# Fifteen Residues of Contact: Fitting a Nanobody to a PadR-Family Regulator

The target is a PadR-family transcriptional regulator from Actinomycetes.

Target sequence: MSGRKDIVVAENAGGMLTQLRKGVLEYCVLRHLDDKPAYGLELANLLSDQGLIAHGGSLYPLLTRLRTQGLVETFWEESESGPPRRYYRQTAEGHTALRKFCTEWRDFTSKVDKLMEGIAS

Starting nanobody, numbered like the target, sequentially from the first residue shown: EVQLQASGGGLVQAGGSLRLSCAASGSDFLINSMAWYRQSPGKERELVAKSSDELIIYADSVKGRFTISNDAAKNTVDLQMNSLKPEDTAVYYCNAVFYLVGAEEEGPREVWGQGTQVTVSS

Computed backbone of the complex, before any changes:
Amino acid sequence: MSGRKDIVVAENAGGMLTQLRKGVLEYCVLRHLDDKPAYGLELANLLSDQGLIAHGGSLYPLLTRLRTQGLVETFWEESESGPPRRYYRQTAEGHTALRKFCTEWRDFTSKVDKLMEGIAS
Amino acid sequence: EVQLQASGGGLVQAGGSLRLSCAASGSDFLINSMAWYRQSPGKERELVAKSSDELIIYADSVKGRFTISNDAAKNTVDLQMNSLKPEDTAVYYCNAVFYLVGAEEEGPREVWGQGTQVTVSS
């Protein structure tokens, strides 16, 4: 008799790309907010259209972390055709964090790209 | 306000296949994950498979035979059940975890479907 009742087997959704995206998605959100404030549904659609998330609800844990870190804040704005919308905008700290990330990302990817030179794609 | 509609159950002989489908509907919500659970008479409801952006999870007893898949744009999740056995006989329940737009600080919400009977005869 198996003593493994309630044991489940987990598989990574989206494979290798899911692992590569971890830790980066928050800065992708900050990048979108660098241009202008956005409301949650708009951000979810943008990330989904870019293939960065599949389920729109995956956005909200990211936004919660960004708010807790003080990198984004919210405000309410009236909508032309519906209830008021909660908008997210980048804080001064968020602006700084994005630039620091971009610098570190450029350095890291340059090193990785150099190592990967010559591999046929 | 968010509701789940499941379909696809029925009677099938051992070794056969069935496909279950579940759709979430409502206003101003965003799905975080969707899942299938099942419950046999006299037993507790158990997870069969779960799909989220980060993980796909299967119960050990169905791995290799069942495949969960989703269409996030339509808020649907399907369960392809192959090589069915009599012990797969159960009521299958769709489950979704979601956020209400504008009420995100309240945290994720959960909703269950009505259940659909799957009967596997020997």

Structures and outcomes here are all computed: each binding change was judged by how well a structure prediction model rated the interface, and nothing was measured in the lab.

## 1. D28G/N32Y

Is the D28G/N32Y mutant a stronger binder than the starting nanobody, our first baseline?

Result: Yes, stronger, by prediction. Both changes carry forward into the new baseline.

Both positions sit in CDR1. D28 has no steady contact with the target, and neither does G28. At position 32, the asparagine side chain hydrogen-bonds to the backbone of the target's G57. Tyrosine gives up that bond and lies against G57, S58 and P61 instead. Elsewhere, the binder's D53 loses a hydrogen bond to H55. A likely reason for the gain is that a large aromatic ring covers more of this surface than a small polar side chain can. Still, the two changes came together, so the credit can't be firmly assigned.

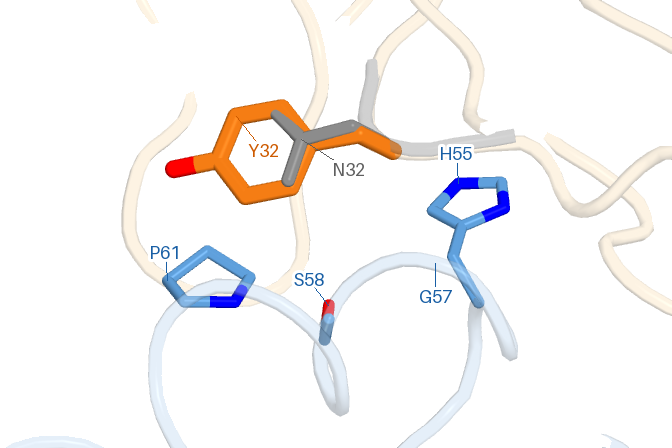
Close-up of N32Y on the binder, with the old side chain in gray, the new one in orange and the target's H55, G57, S58 and P61 in blue. Throughout, dashed lines are the polar contacts of just the one model drawn; the text follows the consensus of the predictions, so the two can differ.

## 2. G102W

What's the predicted binding outcome of G102W?

Result: An improvement. W102 joins the baseline.

Position 102 is in CDR3. Glycine has no side chain to offer and only grazes the target's W76. Tryptophan packs against Y39 and R85, and nearby E104 picks up a hydrogen bond to Y88. This is a single change, so the predicted gain belongs to it. The plausible explanation is size: a bulky aromatic side chain fills space that glycine leaves empty.

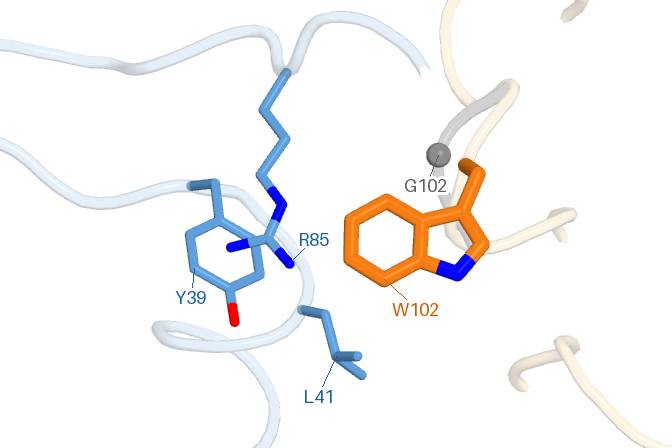
Close-up of G102W, with the old binder laid onto the new pose and the target's Y39, L41 and R85 shown.

## 3. I31R/I57L

Would the I31R/I57L mutant be a stronger or a weaker candidate for binding the target?

Result: Much weaker, the model predicts. The baseline stays as it was.

I31, in CDR1, packs on the target's H55 while its backbone pairs with G57. Arginine keeps the backbone pairing, extends it to G56, and trades the packing on H55 for a hydrogen bond. In CDR2, I57 and its leucine replacement both pack on A10. Other parts of the interface loosen: Y32 loses P61, E54 loses its backbone pairing with A13, and A72 loses A54. One possible reason is that a charged side chain suits the isoleucine's nonpolar spot poorly. With two changes made at once, though, the loss can't be pinned on either.

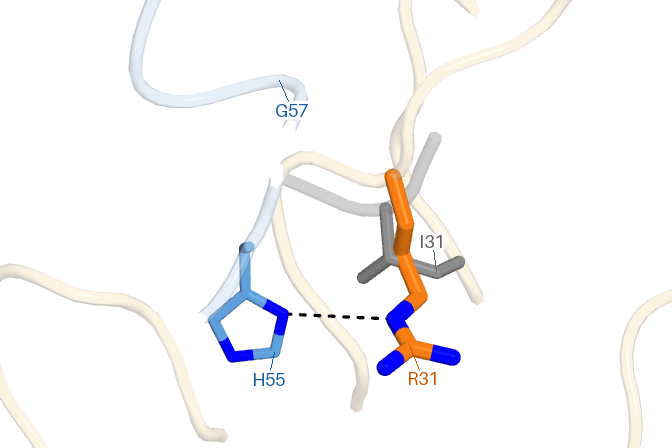
Close-up of I31R, with the target's H55 and G57 shown.

## 4. Y32Q/Y58D

Any predicted binding benefit from Y32Q/Y58D?

Result: None. It's a liability, and the baseline is kept.

Y32 is the CDR1 tyrosine that arrived in the first mutant. Glutamine still packs on the target's G57, and its backbone bonds to S58, but the contact with P61 is gone. Y58, in CDR2, has only a slight side-chain contact with I7, and aspartate has none that lasts. The whole pose also shifts. D53 loses its bonds to the backbones of A54 and H55, while S51 gains bonds to H55 and E54 gains packing on T18. Glutamine has no ring to lay on the proline, which may be part of the cost, but the paired changes can't be separated.

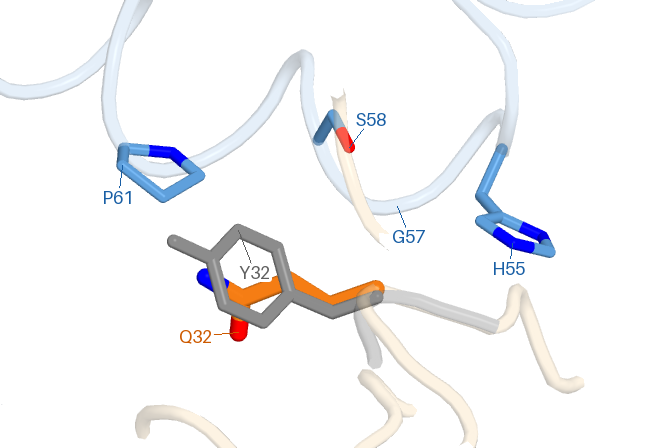
Close-up of Y32Q, with the target's H55, G57, S58 and P61 shown.

## 5. E104I

Is the E104I mutant a stronger binder?

Result: No, it's predicted to be a much weaker one. E104 stays in the baseline.

E104, in CDR3, packs on the target's Y60 and hydrogen-bonds to Y88. Isoleucine keeps the packing but can't make that bond, because its side chain is purely hydrocarbon. There are losses further away too: Y32 lets go of G57 and P61, and W102 no longer packs on Y39. Y99 does gain contact with G57, and E105 with R86. The lost polar contact probably matters here, and since this is a single change, the predicted drop is its own.

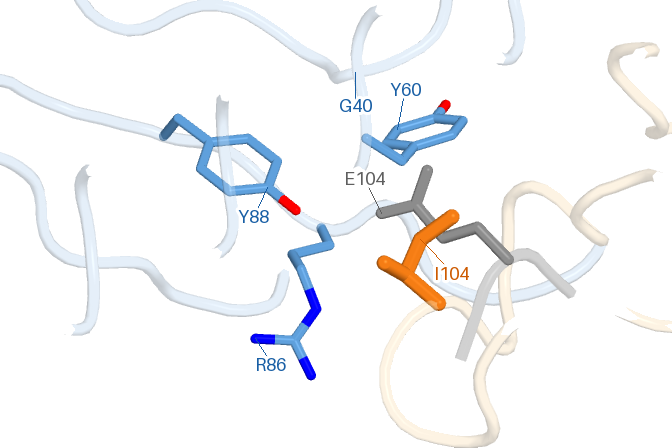
Close-up of E104I, with the target's G40, Y60, R86 and Y88 shown.

## 6. W102N/E104R

What's the predicted binding outcome of W102N/E104R?

Result: An improvement. N102 and R104 both enter the baseline.

These two CDR3 changes rebuild the contacts near the target's R86. W102 packs on Y39 and R85; the asparagine side chain hydrogen-bonds to the backbone of R86 instead. E104's contacts with Y60 and Y88 give way to an arginine that packs on W76, with its own backbone bonding to R86. A103 also forms a backbone bond to R86, Y99 reaches G57, and E106 forms a salt bridge with R67. Charge alone would not have suggested placing an arginine near R86 and R67. Its long side chain resting on W76 may help make up for that, but the pair's gain can't be divided between them.

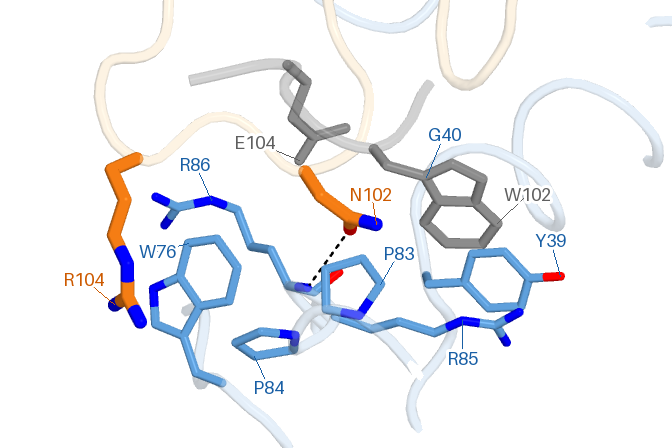
Close-up of W102N and E104R, with the target's Y39, G40, W76, P83, P84, R85 and R86 shown.

## 7. F98Y/R104E

Would the F98Y/R104E mutant be a stronger or a weaker candidate for binding the target?

Result: Much weaker, on the model's reckoning. The baseline keeps F98 and R104.

F98, in CDR3, has no steady contact with the target, either as phenylalanine or as tyrosine. At 104, returning to glutamate looks good on paper: it packs on Y60 and Y88, hydrogen-bonds to Y88, and forms salt bridges with R67 and R86. In exchange, the packing on W76 goes, along with the backbone bonds from 104 and 103 to R86 and E106's salt bridge with R67. The new contacts are so favorable that the contact list doesn't really explain the size of the predicted loss.

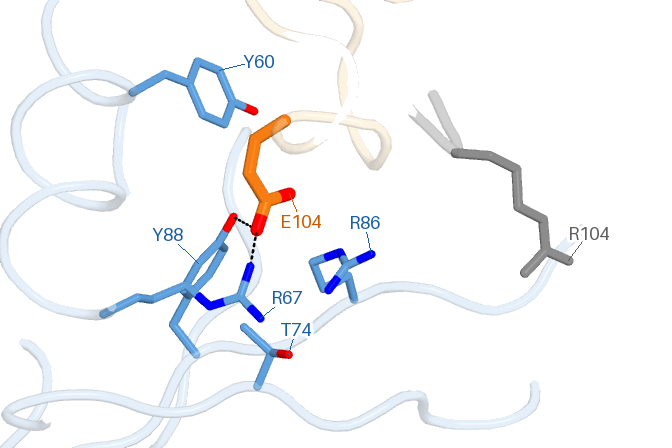
Close-up of R104E, with the old binder laid onto the new pose and the target's Y60, R67, T74, R86 and Y88 shown.

## 8. L55E/F98Y

Any predicted binding benefit from L55E/F98Y?

Result: No benefit, no harm. The baseline is unchanged.

L55, in CDR2, makes only slight contact with the target's A10, E11 and A13. Glutamate keeps a light touch on A13 alone. F98Y again adds no steady contact. With so little resting on either side chain, a neutral prediction makes sense.

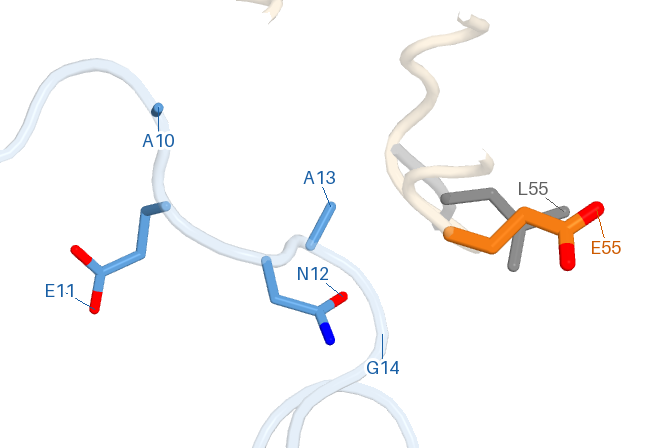
Close-up of L55E, with the target's A10, E11, N12, A13 and G14 shown.

## 9. D53M/L55K

Is the D53M/L55K mutant a stronger binder?

Result: No, it's predicted to be much weaker. D53 and L55 remain in the baseline.

D53 is one of the busiest CDR2 residues. Its side chain hydrogen-bonds to the backbones of the target's A54 and H55 and to S58, and it packs on all three. L55 contributes little. For the mutant, the model settles on no reliable pose, so there are no new contacts to read. Methionine has no charge and is a poor hydrogen-bonding partner, so it probably can't replace the aspartate's network, though L55K may share the blame.

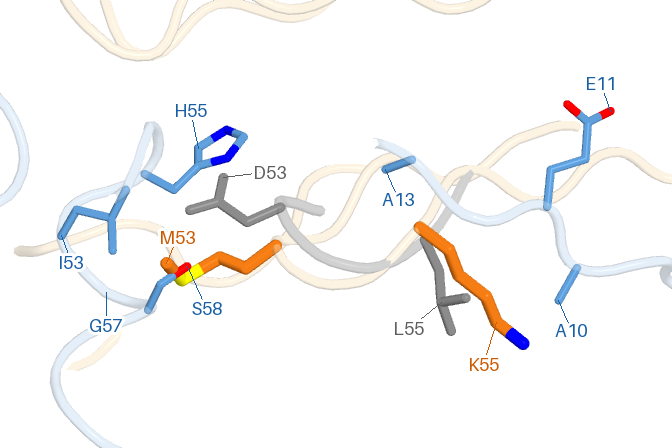
Close-up of D53M and L55K, with the mutant laid onto the earlier design's pose and the target's A10, E11, A13, I53, H55, G57 and S58 shown.

## 10. N102D/R104E

What's the predicted binding outcome of N102D/R104E?

Result: A large reduction. The baseline holds.

In CDR3, D102 keeps the asparagine's bond to the backbone of the target's R86 and adds a hydrogen bond and packing on Y39. E104 again swaps W76 for Y60, Y88 and a salt bridge with R86. The pose shifts, and losses follow: I56's backbone pairing with E11, A103's backbone bond to R86, and E106's salt bridge with R67. Gaining one salt bridge while losing another may explain part of the result, but these changes were made together.

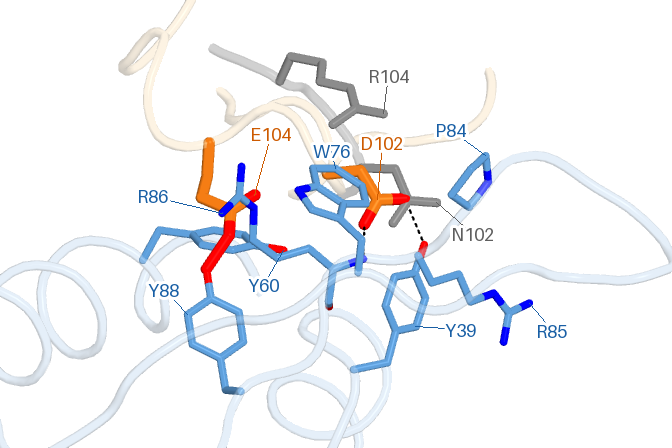
Close-up of N102D and R104E, with the target's Y39, Y60, W76, P84, R85, R86 and Y88 shown.

## 11. L30A/Y99L

Would the L30A/Y99L mutant be a stronger or a weaker candidate for binding the target?

Result: Much weaker, it seems from the prediction. L30 and Y99 stay.

L30, in CDR1, packs on the target's L41, A44, G56 and Y60. Y99, in CDR3, packs on G57, Y60 and P61, so the two meet at Y60. The mutant has no dependable predicted pose. Both replacements are smaller than the originals, which probably leaves this nonpolar patch less well covered. Which change costs more is unknown.

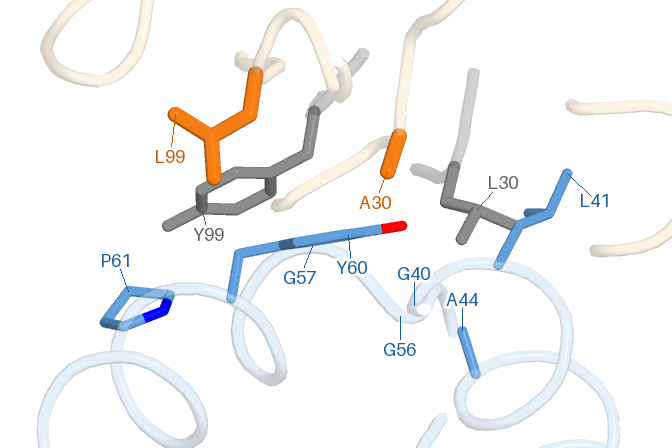
Close-up of L30A and Y99L, with the target's G40, L41, A44, G56, G57, Y60 and P61 shown.

## 12. I57L/Y99R

Any predicted binding benefit from I57L/Y99R?

Result: None. It's a serious liability, and the baseline stands.

I57, in CDR2, packs on the target's V8 and A10, while Y99 covers G57, Y60 and P61. Once more the model offers no trustworthy pose, so the fate of those contacts is unclear. Arginine brings a positive charge and no aromatic ring to Y99's place, a plausible problem, but I57L could also contribute.

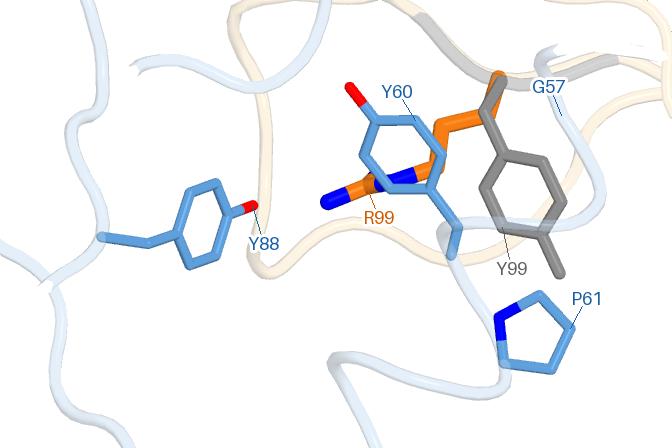
Close-up of Y99R, with the mutant laid onto the earlier design's pose and the target's G57, Y60, P61 and Y88 shown.

## 13. N102D

Is the N102D mutant a stronger binder?

Result: No, it's predicted to bind about as well. N102 stays in the baseline.

This is the CDR3 change from mutant 10, now on its own. Aspartate again keeps the bond to the backbone of the target's R86 and adds a hydrogen bond and packing on Y39, yet the extra contacts bring no predicted gain. The comparison is useful, though: with N102D neutral alone, the large loss in mutant 10 points to R104E.

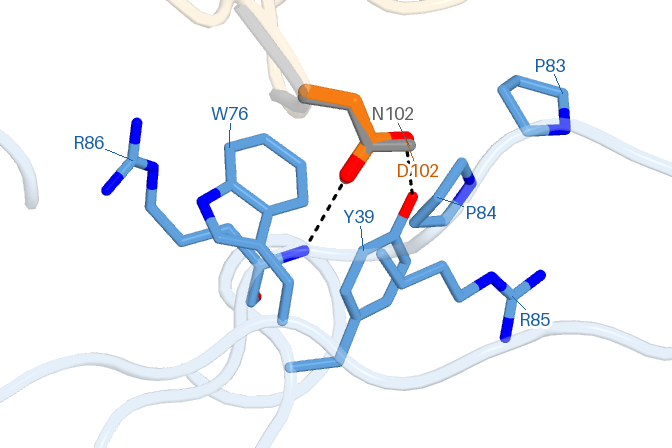
Close-up of N102D, with the target's Y39, W76, P83, P84, R85 and R86 shown.

## 14. S52G

What's the predicted binding outcome of S52G?

Result: A large reduction. S52 is retained.

S52, in CDR2, only brushes the target's A13 and H55, and glycine still brushes H55. The bigger difference is next door, where D53 loses its bonds to the backbones of A54 and H55 and its packing on A54. Glycine makes a chain more flexible, so the likely explanation is that D53 is no longer held in place as well.

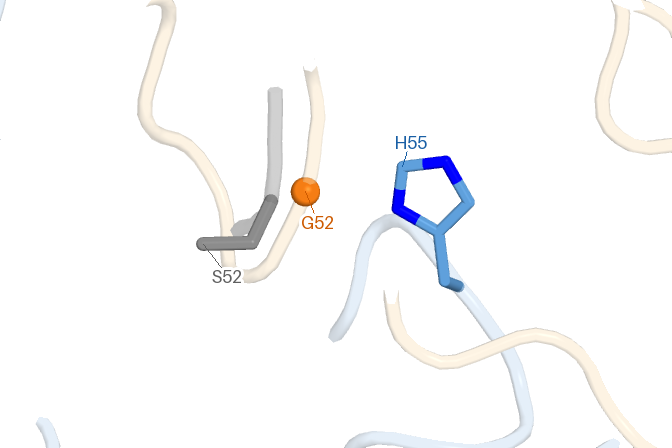
Close-up of S52G, with the target's H55 shown.

## 15. D53K/R104L

Would the D53K/R104L mutant be a stronger or a weaker candidate for binding the target?

Result: Much weaker, according to the model. The baseline is unchanged.

D53 anchors CDR2 to the target's A54, H55 and S58, while R104 in CDR3 packs on W76 and bonds through its backbone to R86. No reliable pose emerges for the mutant. Lysine reverses the charge at 53, and leucine removes it at 104. Either could hurt, and the pair can't tell us which does more.

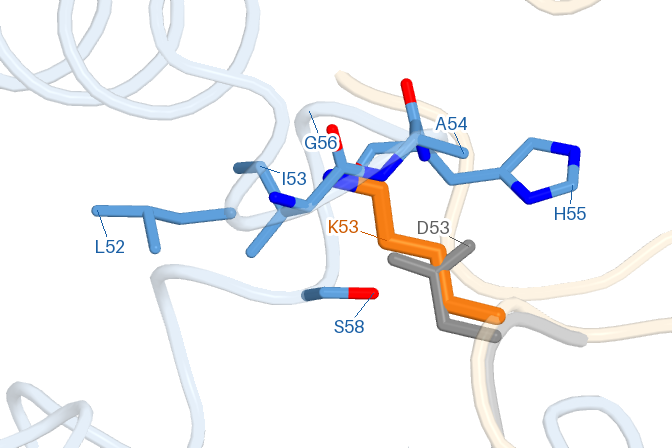
Close-up of D53K, with the mutant laid onto the earlier design's pose and the target's L52, I53, A54, H55, G56 and S58 shown.

## The best design

The best design is the mutant from trial 6, which differs from the start by D28G, N32Y, G102N and E104R. It is predicted to be a far better binder than the starting nanobody, with a confidently modelled interface.

Final sequence: EVQLQASGGGLVQAGGSLRLSCAASGSGFLIYSMAWYRQSPGKERELVAKSSDELIIYADSVKGRFTISNDAAKNTVDLQMNSLKPEDTAVYYCNAVFYLVNAREEGPREVWGQGTQVTVSS

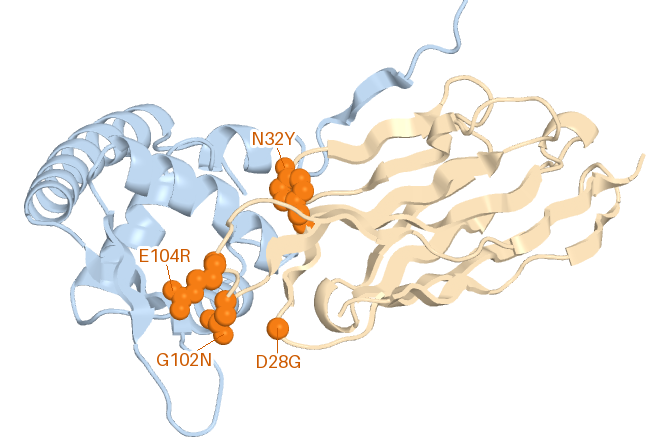
The whole final complex, with the target in pale blue, the binder in pale orange and the side chains that differ from the start as orange spheres.

## What this target wants from a binder

In CDR1, the predictions favor nonpolar and aromatic side chains: L30 over L41, A44, G56 and Y60, I31 on H55, and Y32 along G57, S58 and P61. Every test at these positions came with a second change, so the support is suggestive.

In CDR2, they favor keeping an aspartate at 53 to bond with A54, H55 and S58. Both replacements did badly, though with partners, and S52G alone did badly as D53's contacts slipped. I57 looks worth keeping too, since leucine appeared in two poor mutants, again with partners. Position 55 tolerates glutamate. Backbone pairing from E54, I56, Y58 and D60 to the target's A13, E11, V9 and I7 runs alongside, and is best left undisturbed.

In CDR3, Y99 seems to want its aromatic ring against G57, Y60 and P61, though neither replacement was tried alone. Position 102 is adaptable: tryptophan improves on glycine, and asparagine and aspartate do equally well beside R104. Position 104 depends on its surroundings. Glutamate beats isoleucine when W102 is present, but with N102 in place the predictions favor arginine and count strongly against going back to glutamate. E106 adds salt bridges with R67 and R86.

The broadest caution is that more contacts don't guarantee a better prediction. R104E gained salt bridges and still fell far behind.